Side-chain edits in a minibinder against a bacterial Wzt C-terminal domain-containing protein

The target, a bacterial Wzt C-terminal domain-containing protein, is modelled with this sequence: MASSVSKETKQSKDLKLELLYTLFCDDVRLEVGNKLSLMGVFQNIMVQQLPVSLIKFAVVNHWQGEGEYLSEVRILTPDRKLPVVVSQPTRFEIASRGFADNISFFVNVTFPSAGEYWVQTLINSNLFDEQPLTITDGRESPPMGSSDVVH

The starting design is a minibinder of 70 residues: SKIEEEKEISKYLYAQLEELDDGSKILHLRLVVSPSVSSERQKKNSRIIMALLALLGKYVLEFKITIDYE

A model of the two together, with the target as the first chain:
Amino acid sequence: MASSVSKETKQSKDLKLELLYTLFCDDVRLEVGNKLSLMGVFQNIMVQQLPVSLIKFAVVNHWQGEGEYLSEVRILTPDRKLPVVVSQPTRFEIASRGFADNISFFVNVTFPSAGEYWVQTLINSNLFDEQPLTITDGRESPPMGSSDVVH
Amino acid sequence: SKIEEEKEISKYLYAQLEELDDGSKILHLRLVVSPSVSSERQKKNSRIIMALLALLGKYVLEFKITIDYE
């Protein structure tokens, strides 16, 4: 699965900031006892029709580091030319050796075609990380190699 | 529904399988996050989570992950 692993740019390695993971899920809840619950975690989406609309989902970035940053998450079409959705920029701060979780909720997002979409995380307006989100048409050939969570 | 006992599958990462009445399954993961957990451990645990999604994604109804800040 190395090919699905997020890549960091050289510019991002000069920051005191490390992205530990990015996950996709249907919803996020803050729970008692200082816990964050990610419900319906998925890696890829198999659909019965295209275009498909997701009513609500979240992209969760888990950071370690220190400092103050402006983050943005966007999802691009497979050719990377057009945004499917873009989050509002969000400022976050990490105290020394701390953690932060950024949660980007997206509502009523339409994926027009099957393919490998690109979920990009930007820090201070620069691309920090990129990770695929594969939309597979369940009426066609099997997905290209990973097990899917069906939505 | 039936819920199995929570198990430590990696240091600071716990799993618990729940089976609903219709036979569908929910996998609950609890990831412990604190300054005492090294960056290398967190990265290892995230790779385990990604592997579980890839291997088990078509066999469970839902993955639920709880981030537990100690």
């Amino acid at each position: 699965m190395a090919s699905s692993v997020s890549k960091e740019t050289k510019q991002s390695k000069d920051l005191k900031l490390e992205l530990l993971y990015t996950l996709f899920c249907d919803d996020v809840r803050l729970e008692v006892g200082n816990k964050l619950s990610l419900m319906g975690v998925f890696q890829n989406i198999m659909v019965q029709q295209l275009p498909v609309s997701l009513i609500k989902f979240a992209v969760v970035n888990h950071w370690q580091g220190e400092g103050e940053y402006l983050s943005e998450v966007r999802i691009l079409t497979p050719d990377r030319k057009l945004p499917v959705v873009v989050s509002q920029p969000t400022r976050f701060e990490i105290a020394s050796r701390g953690f932060a979780d950024n949660i980007s909720f997206f509502v009523n997002v339409t994926f027009p075609s099957a393919g490998e979409y690109w979920v990009q995380t930007l820090i201070n307006s620069n691309l920090f990380d990129e990770q695929p989100l594969t939309i597979t048409d369940g009426r066609e050939s099997p997905p290209m190699g990973s097990s899917d969570v069906v939505h | 529904s039936k819920i199995e006992e929570e198990k430590e599958i990696s240091k600071y990462l716990y799993a618990q399988l729940e089976e609903l009445d219709d036979g569908s399954k929910i996998l609950h993961l609890r990831l412990v996050v604190s300054p005492s957990v090294s960056s290398e451990r967190q990265k290892k645990n995230s790779r385990i989570i990604m592997a579980l999604l890839a291997l088990l994604g078509k066999y469970v109804l839902e993955f639920k992950i709880t981030i537990d800040y100690e």

The site has two adjoining parts. Target residues N34 to V41 form a strand with flanking loops, along which binder residues 62 to 69, mostly in its fourth strand, pair through backbone hydrogen bonds. The binder's helix meets target E18, L20, Y21 and L23, reaching F99 at one end and V41 and Q43 at the other.

All structures and outcomes here are computed, and none has been tested by experiment. Each design is made from, and compared with, the best one so far, called the reference.

1. K64→R, compared with the starting design, is predicted to enhance affinity. Lysine and arginine at this position in the binder's fourth strand both lie against target M39, and the only other change is the loss of a hydrogen bond from binder S39 to target E18. The contacts do not explain the gain. R64 is carried forward.

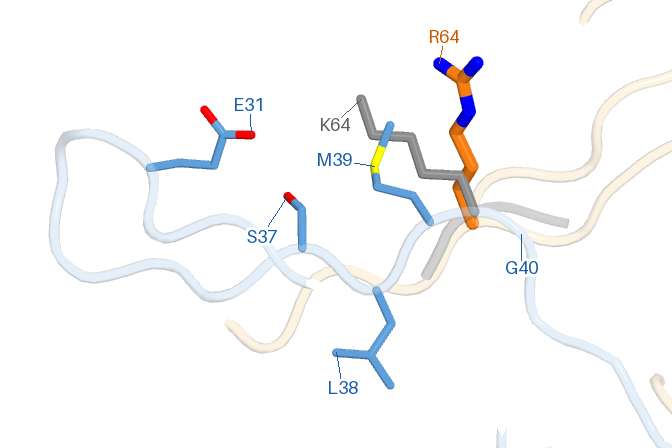
K64→R is shown with the old side chain in gray, the new one in orange, and target E31, S37, L38, M39 and G40 in blue. Throughout, dashed lines are the polar contacts of just the one model drawn; the discussion ignores those that don't recur across predictions.

2. D68→Q probably brings a large loss in modelled affinity. In the reference, this strand aspartate rests against target K35, whereas the variant adopts a different pose in which the glutamine meets target E93. A negative charge beside K35 may help to hold the strand in place. D68 is retained.

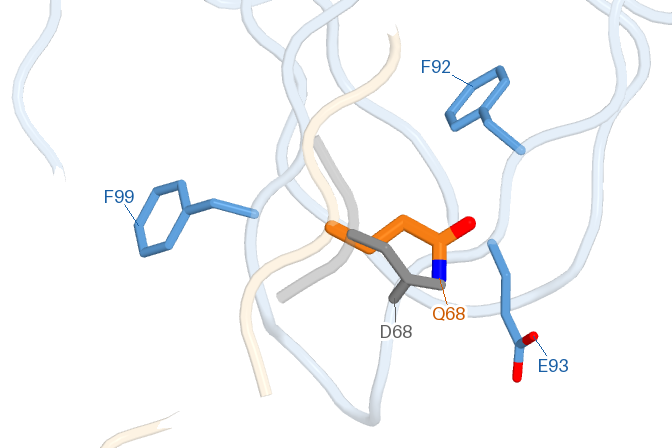
D68→Q is shown near target F92, E93 and F99, with the old binder laid onto the new pose.

3. T66→L is classed by the prediction as affinity-enhancing. The strand threonine touches target K35 and hydrogen-bonds to S37; leucine gives up that bond and lies against both residues. Elsewhere, binder P35 reaches target F99, binder Q42 bonds to target H62, and binder Y69 replaces I67 in packing against target L36. The larger nonpolar side chain may cover this stretch better, although the other shifts could contribute. L66 joins the reference.

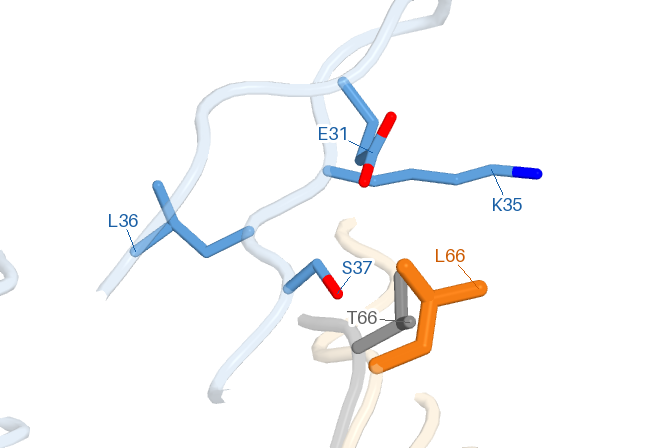
T66→L is shown beside target E31, K35, L36 and S37.

4. The F63→W variant looks, in the model, like a worse binder than the reference. This strand position keeps its backbone hydrogen bonds to target G40 and V41, and tryptophan adds packing against V41. However, binder Q42 loses its bond to target H62, and binder Y69 its contact with target L36. Accommodating the larger ring may disturb the fit elsewhere, and F63 stays.

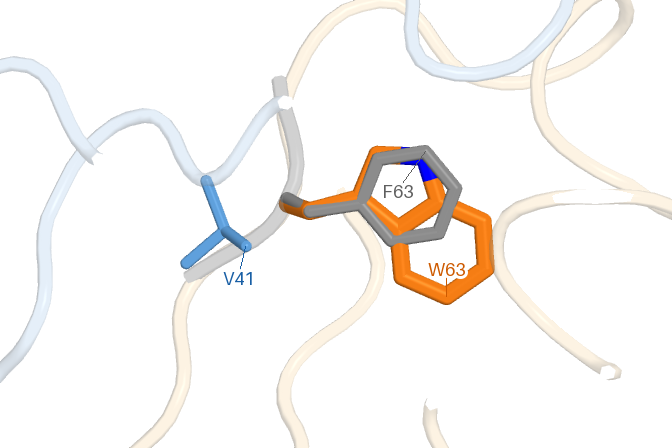
F63→W is shown next to target V41.

5. With Y69→H, the computed interface is likely about as good as that of the reference. Tyrosine, in the binder's terminal loop, lies against target N34, L36 and D101 and hydrogen-bonds to N34 and D101. Histidine loses the packing but still bonds to D101 and the backbone of N34, which suggests that these polar links can suffice. The reference keeps Y69.

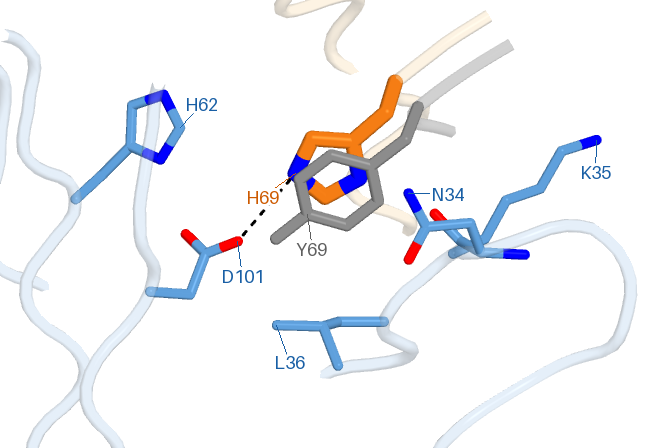
Y69→H is shown among target N34, K35, L36, H62 and D101.

6. I65→T is predicted to reduce affinity relative to the reference. The strand's backbone pairing with target L38 survives, but the smaller, polar threonine lacks isoleucine's contact with target V41. New contacts from binder L53 to target F42 and binder I67 to target L36 apparently do not compensate. This hydrophobic patch seems to need a nonpolar partner, and I65 is kept.

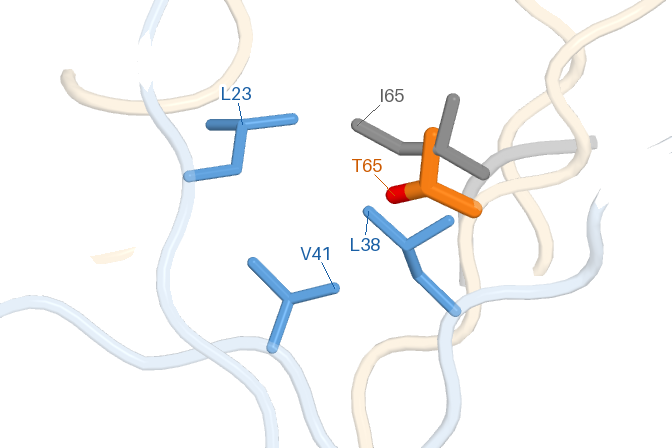
I65→T is shown with target L23, L38 and V41.

7. R64→V probably makes no real difference to predicted affinity. Valine sits against target M39 as arginine does, with no other change in contacts. A long, positively charged side chain therefore seems unnecessary at this strand position, and charge is an unlikely explanation for arginine's earlier advantage over lysine. R64 remains.

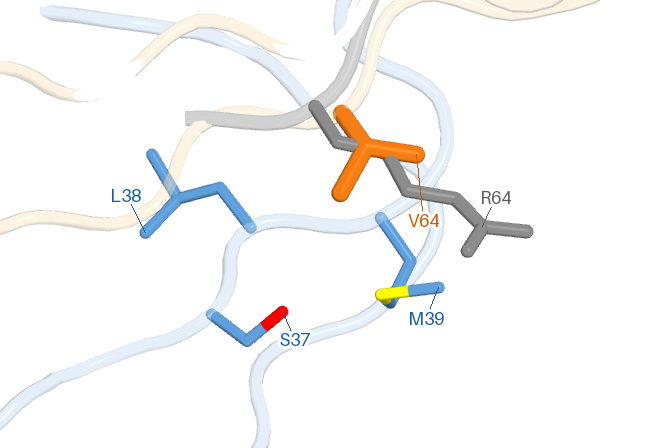
R64→V is shown alongside target S37, L38 and M39.

8. Q42→L falls in the affinity-enhancing class, as computed. Glutamine in the binder's helix contacts target L20 and F99 and hydrogen-bonds to H62, while leucine settles against target L20 and Y21. Binder L53 also gains a contact with target F42, and binder I67 with target L36. A nonpolar side chain plausibly suits the surroundings of L20 well enough to outweigh the lost bond. L42 is carried forward.

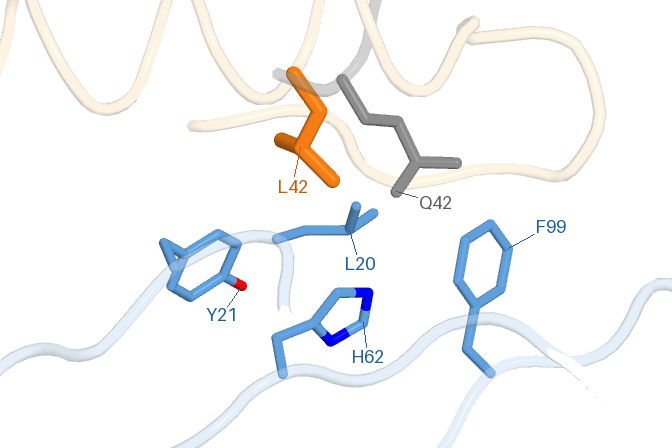
Q42→L is shown with target L20, Y21, H62 and F99.

9. The I65→F variant is modelled as a far worse binder than the reference. Phenylalanine keeps the backbone bond to target L38 and extends the side-chain contacts from target V41 to L23 and L38. Binder I67 gains target Y21, while binder L53 loses target F42. Although it touches more of the target, the ring may be too bulky for the strand and helix to seat properly. I65 stays.

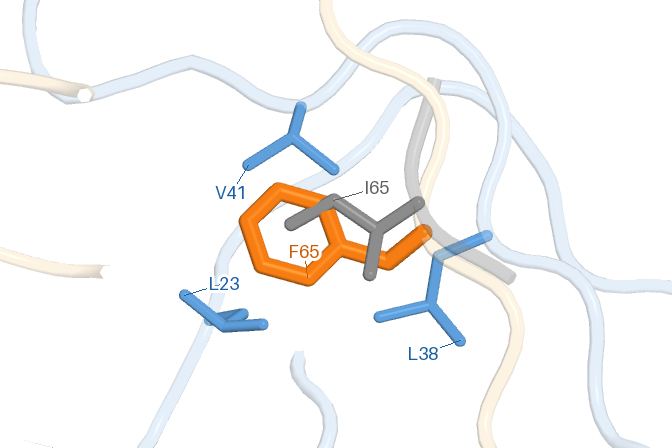
I65→F is shown against target L23, L38 and V41.

10. For L42→A, the predicted interface is likely on a par with the reference. Alanine keeps the helix in touch with target L20 but exchanges Y21 for F99. Binder V33, K43 and S46 lose contacts with target H62, L20 and Y21, respectively, while binder L31 gains target H62 and binder V37 gains target Q64 and F99. These adjustments may offset the smaller side chain. L42 is retained.

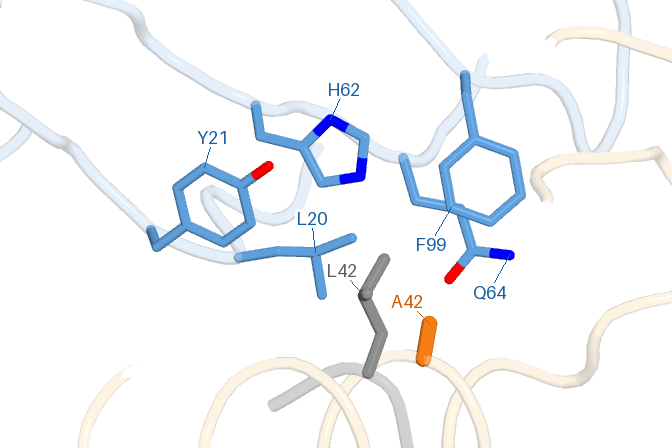
L42→A is shown among target L20, Y21, H62, Q64 and F99.

11. R64→V, now made in the reference that carries L42, is expected to preserve affinity. Either side chain again rests on target M39, and binder Y69 picks up a contact with target F99. The repeated result supports the view that a short nonpolar residue can serve here. The reference is unchanged.

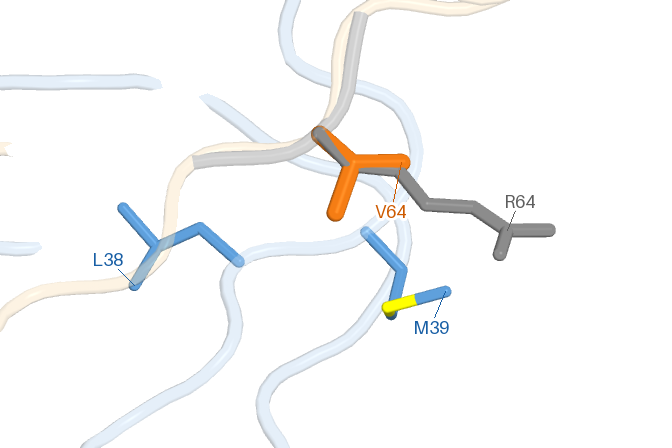
R64→V is shown beside target L38 and M39.

12. L42→V probably leaves modelled affinity much as it is. Valine touches the same target residues as leucine, L20 and Y21, despite being one carbon smaller. Together with alanine, it suggests that this helix position accepts a range of small to medium aliphatic side chains. L42 stays.

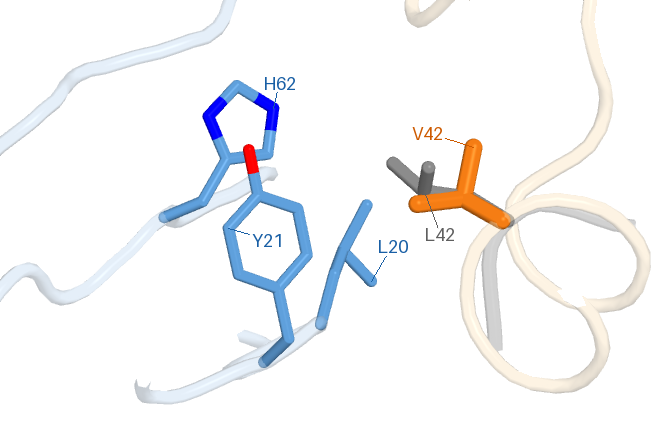
L42→V is shown near target L20, Y21 and H62.

13. L53→I is classed as affinity-neutral in the prediction. Leucine in the binder's helix lies across target V41, F42 and Q43. Isoleucine keeps V41 and Q43 but loses F42, and the backbone of binder M50 gains a hydrogen bond to target Q43. The contact with target F42 thus appears dispensable or replaceable. The edit is not carried forward.

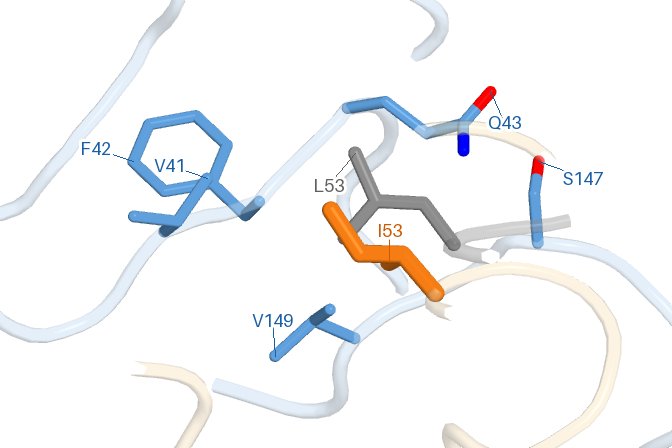
L53→I is shown with target V41, F42, Q43, S147 and V149.

14. The L53→M variant looks, as modelled, like neither a better nor a worse binder than the reference. Methionine also holds target V41 and Q43 without F42, while binder I65 and I67 gain contacts with target L23 and Y21, respectively. This target loop seems to accept hydrophobic side chains of similar size but different shape. L53 remains.

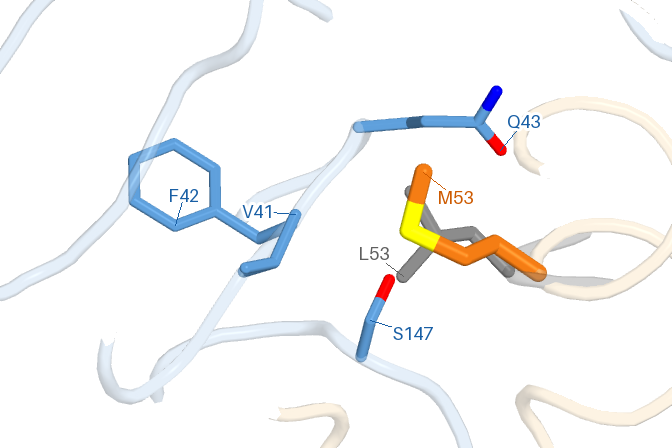
L53→M is shown beside target V41, F42, Q43 and S147.

15. With L42→F, the computed interface is likely far worse than that of the reference. The ring keeps target L20 and trades Y21 for F99, and binder K43, S46 and Y69 lose contacts with target L20, Y21 and K35, respectively. Alanine shares most of these changes without penalty, so they explain little on their own. Aromatic bulk beneath the helix is the more plausible cause. L42 is kept.

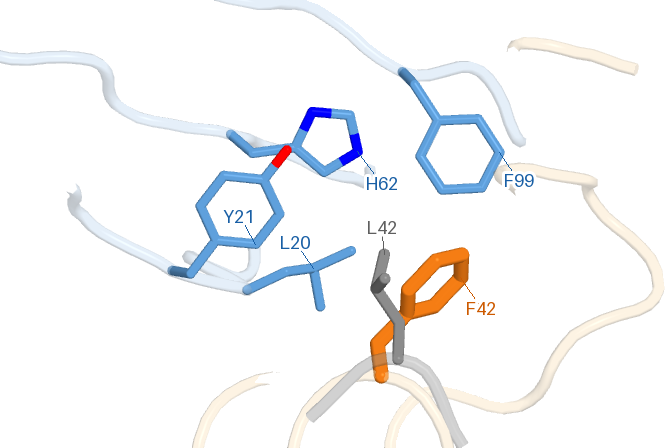
L42→F is shown among target L20, Y21, H62 and F99.

16. G57→T, compared with the reference, is predicted to preserve affinity. This helix glycine only grazes target S146 and S147, and threonine extends that faint contact to D148 and V149. Binder I65 also gains target L23. Position 57 seems too peripheral for the added side chain to matter, and G57 stays.

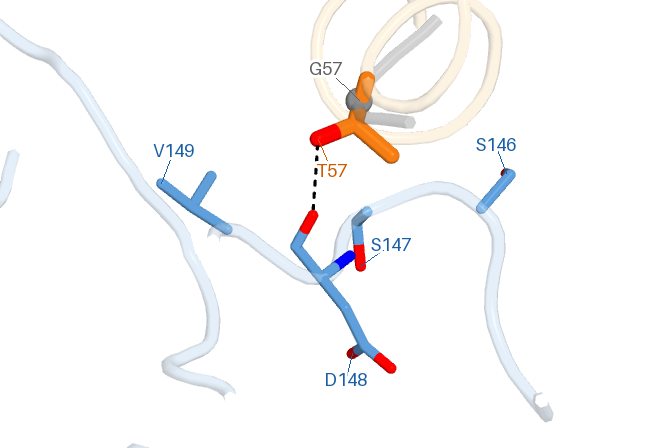
G57→T is shown near target S146, S147, D148 and V149.

17. M50→E probably causes a large loss in predicted affinity. In the reference, this helix methionine lies against target Q43. The variant cannot be placed reliably on the target, so no contacts can be assigned to the glutamate. One possible reason is the cost of burying a charge where a flexible, nonpolar side chain sat. M50 is retained.

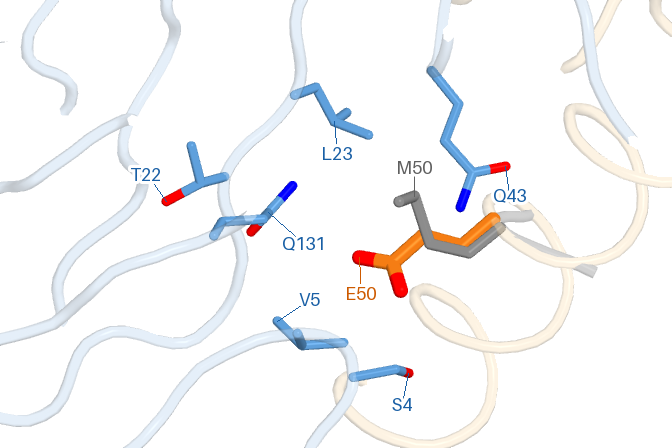
M50→E is shown near target T22, L23, Q43 and Q131, with the variant laid onto the earlier design's pose.

The best design overall is design 8, which combines K64→R, T66→L and Q42→L. Its interface is modelled with confidence, and it is predicted to bind far better than the starting design.

Its sequence is: SKIEEEKEISKYLYAQLEELDDGSKILHLRLVVSPSVSSERLKKNSRIIMALLALLGKYVLEFRILIDYE

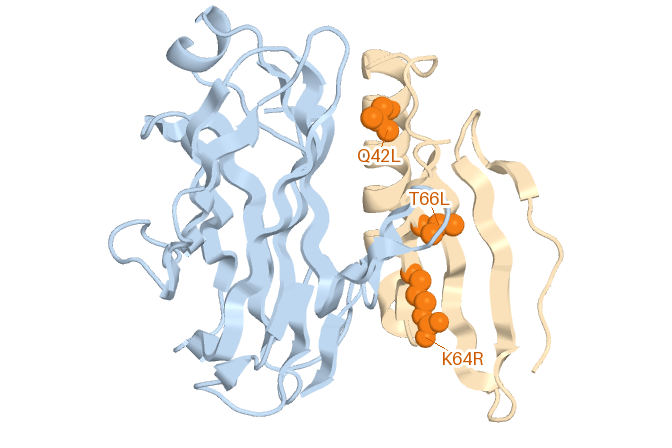
The final complex is shown with the target in pale blue, the binder in pale orange, and the side chains that differ from the start as orange spheres.

The predictions favor a binder that pairs a strand with the backbone of target N34 to V41 and lays a helix alongside it. On the binder's strand, position 65 is best served by isoleucine against target V41, with threonine worse and phenylalanine far worse. Leucine is preferred to threonine at 66, phenylalanine to tryptophan at 63, and aspartate, which forms a salt bridge with target K35 in the final model, to glutamine at 68. Binder position 64 takes arginine or valine against target M39, and 69 takes tyrosine or histidine, both of which hydrogen-bond to target N34 and D101.

On the binder's helix, the predictions favor alanine, valine or leucine at 42 against target L20, methionine over glutamate at 50, and a medium-sized hydrophobic residue at 53 against target V41 and Q43. The changes most to be avoided are aromatic bulk at binder positions 42 and 65, a negative charge at 50, and loss of the acidic side chain at 68.